Mutating a minibinder against an Lcl C-terminal domain-containing protein

The target is a bacterial Lcl C-terminal domain-containing protein.

Target sequence: MQNMIKKCGISATGTWGISAILAFSCLLLLTSPCRAANFTVNGNGTVTDNLTRLMWQQEDDEVLRNWDAAIDYCETLALAGYEDWRLPNIRELQSITDDSRYDPAIDSVAFPGTDSTLYRSSSTSASMAENSWSVNFSNGNVSSNFKTNNYFVRCVRGGK

Starting binder sequence: SYVEELIEALEKLKEHGVYSPDVADYIIDGVRKADAGEEDPSAISIEELEALLEEAEELQERNPYKQKLLEEFREALEKVKNQ

Co-folded model of the target and the binder:
Amino acid sequence: MQNMIKKCGISATGTWGISAILAFSCLLLLTSPCRAANFTVNGNGTVTDNLTRLMWQQEDDEVLRNWDAAIDYCETLALAGYEDWRLPNIRELQSITDDSRYDPAIDSVAFPGTDSTLYRSSSTSASMAENSWSVNFSNGNVSSNFKTNNYFVRCVRGGK
Amino acid sequence: SYVEELIEALEKLKEHGVYSPDVADYIIDGVRKADAGEEDPSAISIEELEALLEEAEELQERNPYKQKLLEEFREALEKVKNQ
Repeated sequence: MQNMIKKCGISATGTWGISAILAFSCLLLLTSPCRAANFTVNGNGTVTDNLTRLMWQQEDDEVLRNWDAAIDYCETLALAGYEDWRLPNIRELQSITDDSRYDPAIDSVAFPGTDSTLYRSSSTSASMAENSWSVNFSNGNVSSNFKTNNYFVRCVRGGK
Repeated sequence: SYVEELIEALEKLKEHGVYSPDVADYIIDGVRKADAGEEDPSAISIEELEALLEEAEELQERNPYKQKLLEEFREALEKVKNQ
């Protein structure tokens, strides 16, 4: 909020009569249900989810991986001085979908370059050990897929 | 038959992306093998179908249309379970 003041006239001074009207208008804008930013772009290739406190790899590497390779990729990732990256579970991966968007169903300012297709989670299907759950970022849908299929990967850290 | 109703419910789940087409076909083939009495590791039991259903219901909670399709699957599964 650096324009703190440009917003609704947080700057400046004025006569009380007119200032009261302007101050009221600015207060209404300040008290509008502005959505707090869901994500903080850290500027080092990571994004913090302000609701979950998870830290996400900002841009994936555009490489399709099977389940085992996806786990290994995240476990060996060194990014932004961290080495505790991991493949997200399905609930964590779902948590960054944005139901108000599609193609991709994600905040594309926070997560630029996200492909509108399947991203892999670490979550094994309880009933089919050969399967894991994935999120399709074209629409935010979850699907069960063979671990041998190749999908994109976005690593996460924290929260666990 | 109730098994055919179950397979029909699974085909709808496939069509709407609850399971990828290859996974859905695997599940459907497993149901057919179990119905035929085949002793095959890929035959799918009632308990496995219940676990699949419960897992999908939890993961699709934000999609009301898929929840309705899962209800149809649950109803068909209960019929097979109780026959």

Every structure and effect on binding below is a computed prediction, presumably a reasonable guess, and none has been measured.

G17S + Y19S yields a binder predicted to grip the target less firmly than the starting design, our first baseline. In the binder's loop, G17 grazes target V142 and S143, while Y19 rests against target S144. The variant has no reliable placement. Losing either glycine's flexibility or tyrosine's broad surface could be responsible.

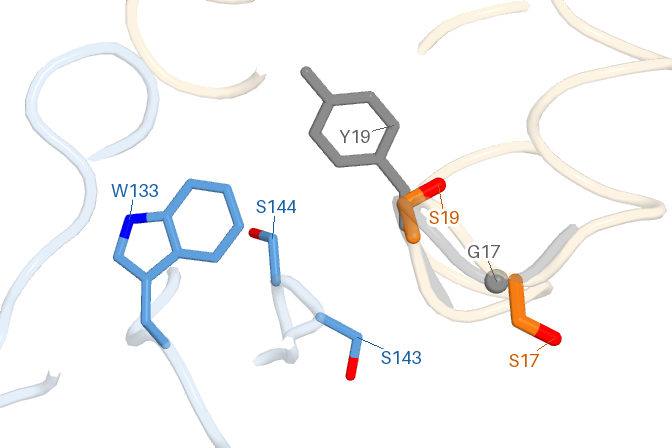
G17S + Y19S near target W133, S143 and S144, with old side chains gray, new ones orange and target residues blue. In every panel, a dashed line is a polar contact in that particular model; the text goes by what most predictions agree on, which may be fewer bonds.

Introducing G17S + V18Q + Q60V into the binder lowers its predicted affinity. In the baseline, V18 forms a backbone-to-backbone hydrogen bond with target S144, and Q60 on helix 3 bonds to the backbone of target V142. Valine's side chain cannot replace the latter bond, but with three mutations and an uncertain pose, the cause stays open.

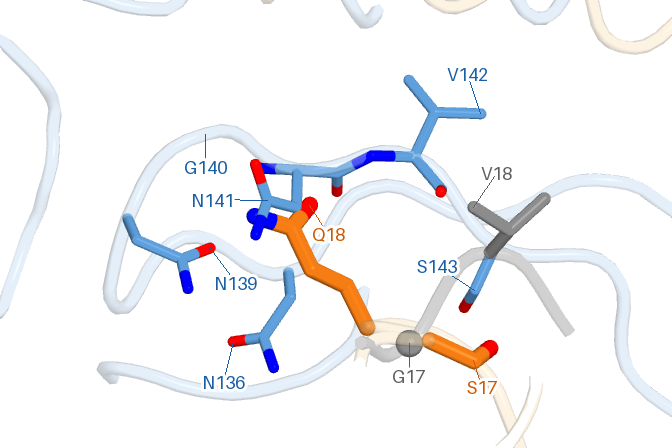
V18Q and G17S, overlaid on the baseline pose near target N141, V142 and S143.

The binder with E55V is a weaker predicted hit than the baseline. E55, on helix 3, nestles against target S125, A126 and W133, hydrogen bonding to S125, W133 and the A126 backbone. A short, nonpolar valine cannot supply those bonds, which may be why no convincing complex emerges.

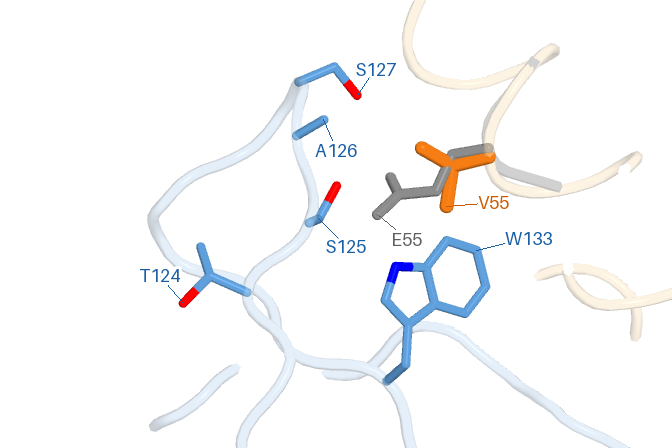
E55V, overlaid on the baseline pose near target S125, A126 and W133.

The computed affinity of the E58D + L59K + R62K variant comes out about even with the baseline. On binder helix 3, E58 originally forms a salt bridge with target R91, and L59 sits against target I90, W133 and V142. Loop residue R62 has no consistent partner. None of the replacements keeps a steady contact, and the binder adopts a different pose, so the tie says little about the original site. The baseline stays.

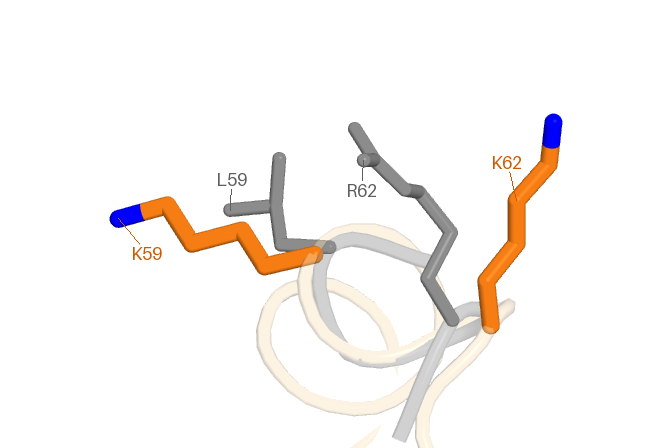
L59K and R62K, with the old binder overlaid on the new pose and no target residue near enough to draw.

Relative to the baseline, V23Y is predicted to disfavor complex formation. V23, on binder helix 2, fits against target S144, N145 and F146. Tyrosine may be too bulky there, though the variant's pose is too uncertain to confirm it.

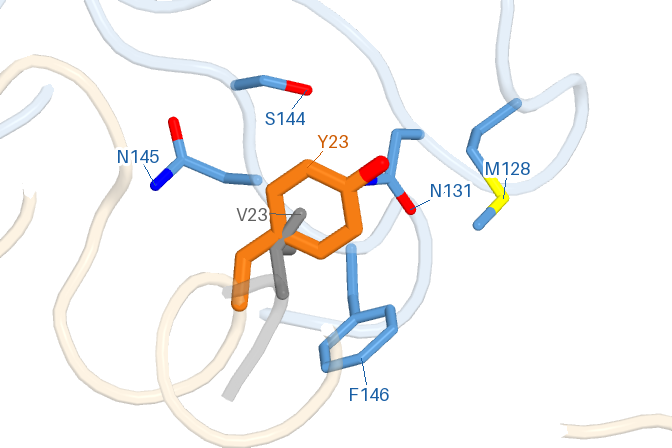
V23Y beside target S144, N145 and F146.

S20T + D22F + L59A makes the design a poorer predicted binder than the baseline. Binder S20 hydrogen bonds from the loop to the target's S144 backbone, and D22 on helix 2 touches target F146 and bonds to N149. Phenylalanine cannot make that side-chain bond, and alanine removes much of L59's hydrophobic surface. The variant cannot be placed confidently, and no single mutation can be blamed.

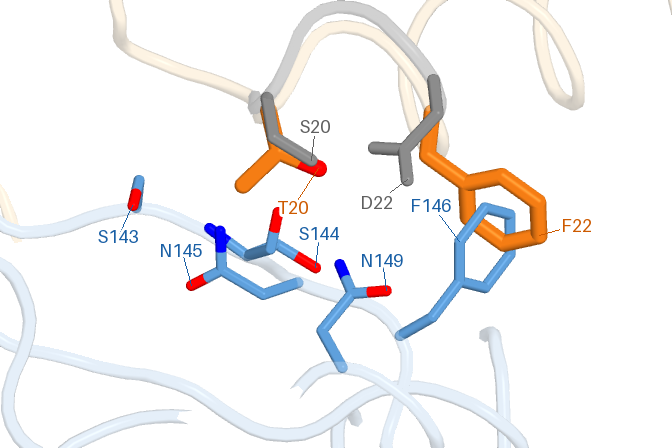
D22F and S20T, overlaid on the baseline pose near target S144, F146 and N149.

D22Y alone yields a binder expected to hold the target less firmly. A ring might seem a good partner for target F146, yet no dependable pose results. The small, charged aspartate probably suits this spot beside target N149 better.

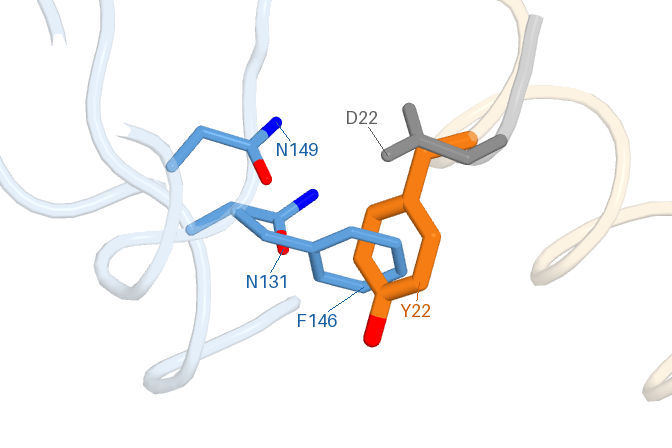
D22Y, overlaid on the baseline pose near target N131, F146 and N149.

Introducing Y26K greatly raises the binder's predicted affinity. Y26, on helix 2, leans on target M128 and F146. Lysine keeps both contacts and adds a salt bridge to target E130, a likely source of the gain: its hydrocarbon stem can pack while its tip pairs with the acid. Elsewhere, binder E48 engages target S127 and binder L59 reaches target R91, while D22 loses its bond to target N149. This variant becomes the baseline.

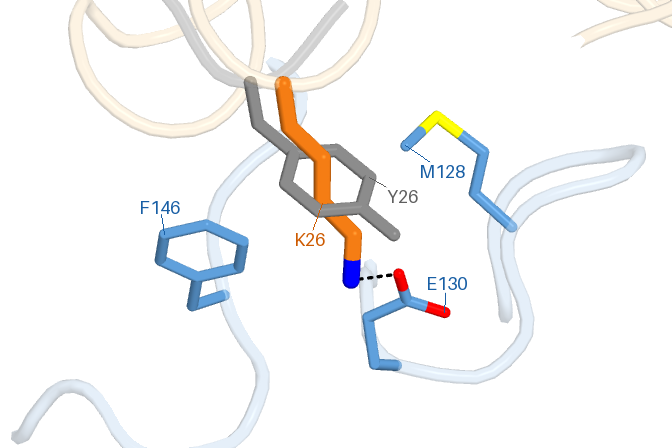
Y26K beside target M128, E130 and F146.

The binder with L52E + Q60H + K66I is a far stronger predicted hit than the baseline. On helix 3, L52 contacts only target M128. Glutamate keeps that contact, reaches W133 and hydrogen bonds to the target's S125 and S127. Binder H60 retains the bond to the target's V142 backbone and also presses against that residue. On helix 4, I66 gives up lysine's faint contact with target N141 and V142.

Binder G17 and D22 also gain bonds to target S143 and N149, respectively, while K26 leaves target M128 and E48 leaves target S127. Pairing glutamate with the serines is a plausible explanation, but its effect is not isolated. All three mutations join Y26K in the baseline.

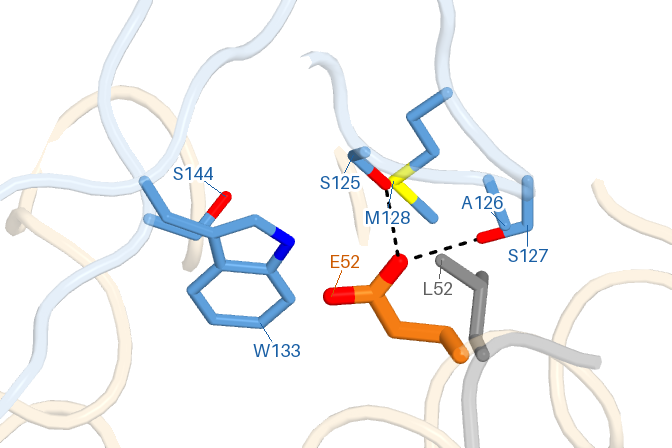
L52E among target S125, S127, M128 and W133.

The modelled affinity of the V23F variant comes out far behind the baseline. Binder V23 now sits against target N131, N145 and F146, whereas phenylalanine meets M128, S144 and F146. The binder's loop gains contacts, but K26 loses its salt bridge and I27 loses touch with target M128. The larger ring seems to dislodge its neighbors on helix 2.

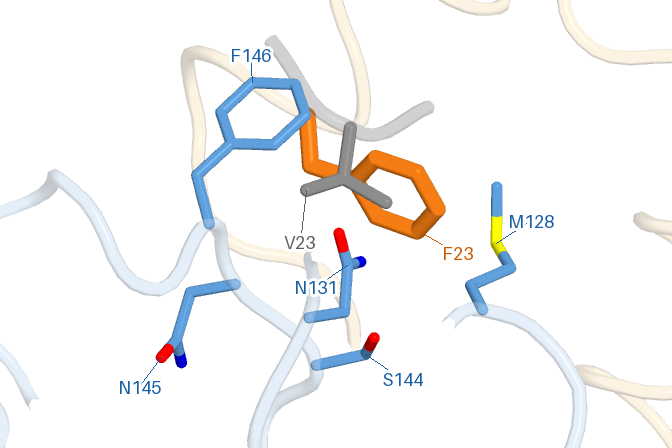
V23F among target M128, N131, S144, N145 and F146.

R62L is predicted to leave complex formation about unchanged. In this baseline, binder R62 hydrogen bonds to target T97, while leucine finds no lasting partner. That bond apparently adds little, and the mutation is not kept.

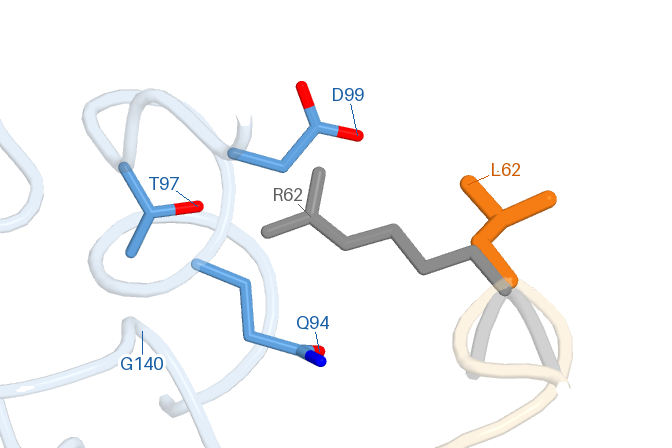
R62L near target Q94, T97 and D99.

V23T + E52K makes the design a much poorer predicted binder, with no trustworthy pose. Threonine is about valine's size but brings a hydroxyl to the spot beside target F146. Lysine reverses the charge of the glutamate that bonds to target S125 and S127. Either change could account for the loss.

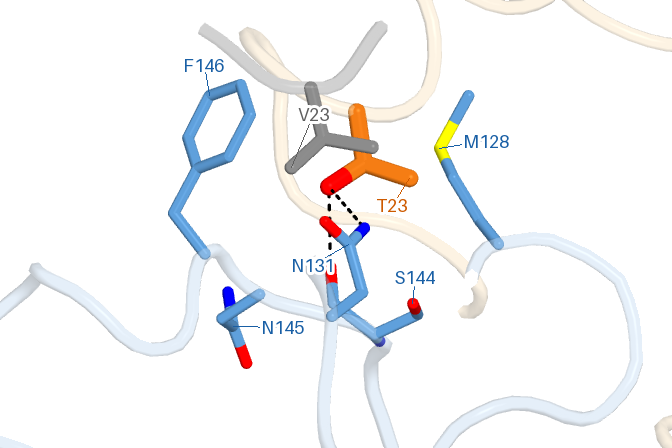
V23T near target N131, N145 and F146.

K26R + L59F yields a binder expected to grip about as firmly as the baseline. Arginine preserves the salt bridge to target E130 and the contact with F146. Phenylalanine, like leucine, lies against target I90, R91, W133 and V142, with its backbone bonded to Q94. Both swaps conserve the chemistry, which probably explains the tie. Neither is carried forward.

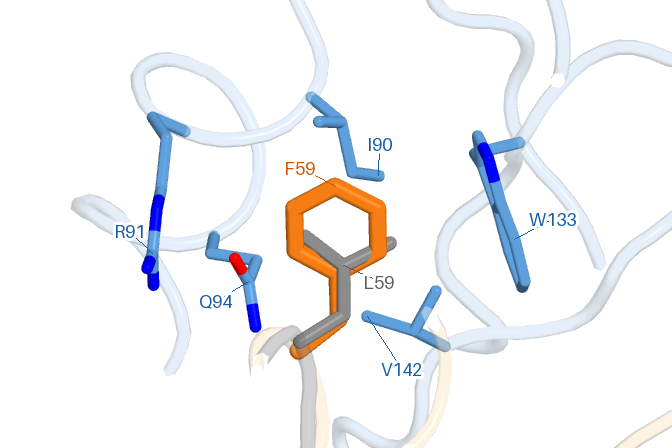
L59F among target I90, R91, Q94, W133 and V142.

Introducing V23Q + R62N sharply lowers predicted affinity. Glutamine hydrogen bonds to target N131 but abandons N145 and F146, and binder S20 loses a bond to the target's S144 backbone. Asparagine drops the bond to target T97. Since R62L loses that same bond at no clear cost, V23Q is the likelier culprit.

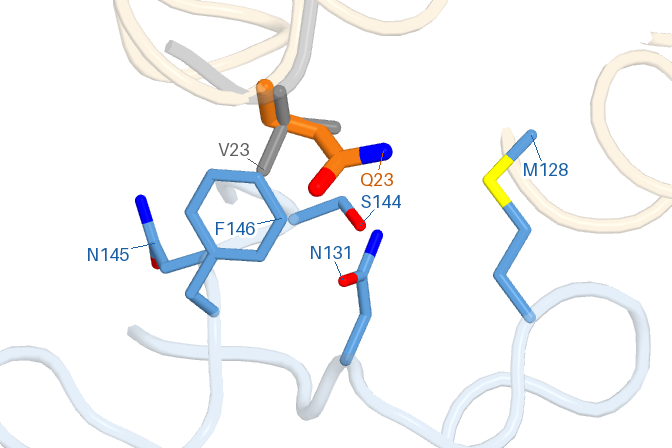
V23Q near target N131, S144, N145 and F146.

The computed affinity of the L59H variant comes out behind the baseline. Histidine keeps the backbone bond to target Q94 and adds a hydrogen bond to W133, but no longer reaches I90 or R91. Binder E55 also gains a bond to target S125. In this pose, extra hydrogen bonds seem not to repay the lost nonpolar packing.

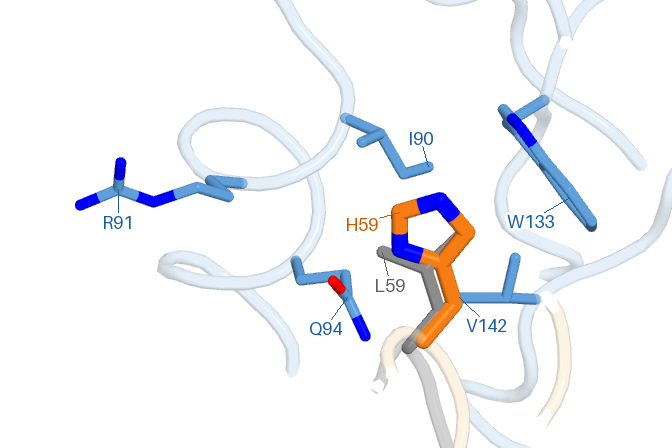
L59H among target I90, R91, Q94, W133 and V142.

Relative to the baseline, V18L is predicted to disfavor complex formation. Its backbone bond to target S144 survives, so its own contacts do not explain the result. The cost may be indirect: although binder E52 gains a backbone bond to target S127, binder S20, V23 and I27 each lose a contact, with target S144, N131 and M128, respectively.

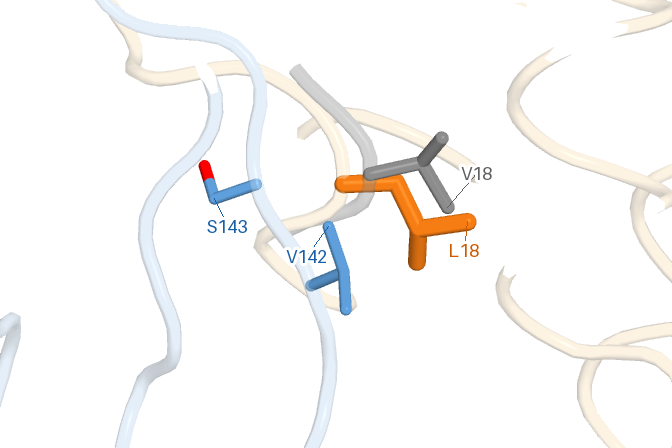
V18L near target V142 and S143.

E48Q + A51K makes the design a better predicted binder than the baseline. Both original residues, on helix 3, only skim target S127. Glutamine now hydrogen bonds to its backbone, and the longer lysine lies against it. Closer engagement of this target loop probably helps, though the credit cannot be divided. Both mutations are kept.

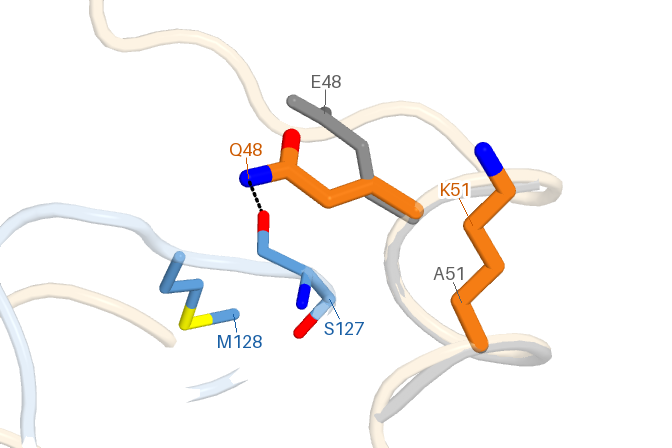
E48Q + A51K beside target S127 and M128.

The best design overall carries Y26K + E48Q + A51K + L52E + Q60H + K66I. It is predicted to bind far better than the start, with a confidently modelled interface.

Final binder sequence: SYVEELIEALEKLKEHGVYSPDVADKIIDGVRKADAGEEDPSAISIEQLEKELEEAEELHERNPYIQKLLEEFREALEKVKNQ

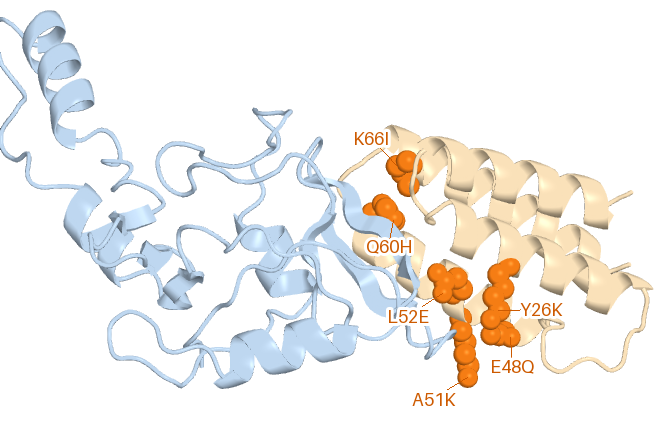
The final complex, with the target pale blue, the binder pale orange and side chains that differ from the start as orange spheres.

Against this target, the predictions favor a binder loop that pairs its backbone with target S144, keeping G17, V18, Y19 and S20. On helix 2, they favor aspartate over an aromatic residue at 22, a compact valine at 23, and a long, positive side chain at 26 that lies against target F146 and reaches E130.

On helix 3, they favor glutamates at 52 and 55 to hydrogen bond with the target's S125–S127 loop and W133, supported by the binder pair Q48 and K51. In this pose, position 59 suits a sizable hydrophobic residue, leucine or phenylalanine, against target I90, W133 and V142, while position 62 appears tolerant. The changes they discourage are enlarging binder V18, putting a ring at 22 or 23, replacing E55 with valine, trading L59 for histidine and, less certainly, making position 23 polar.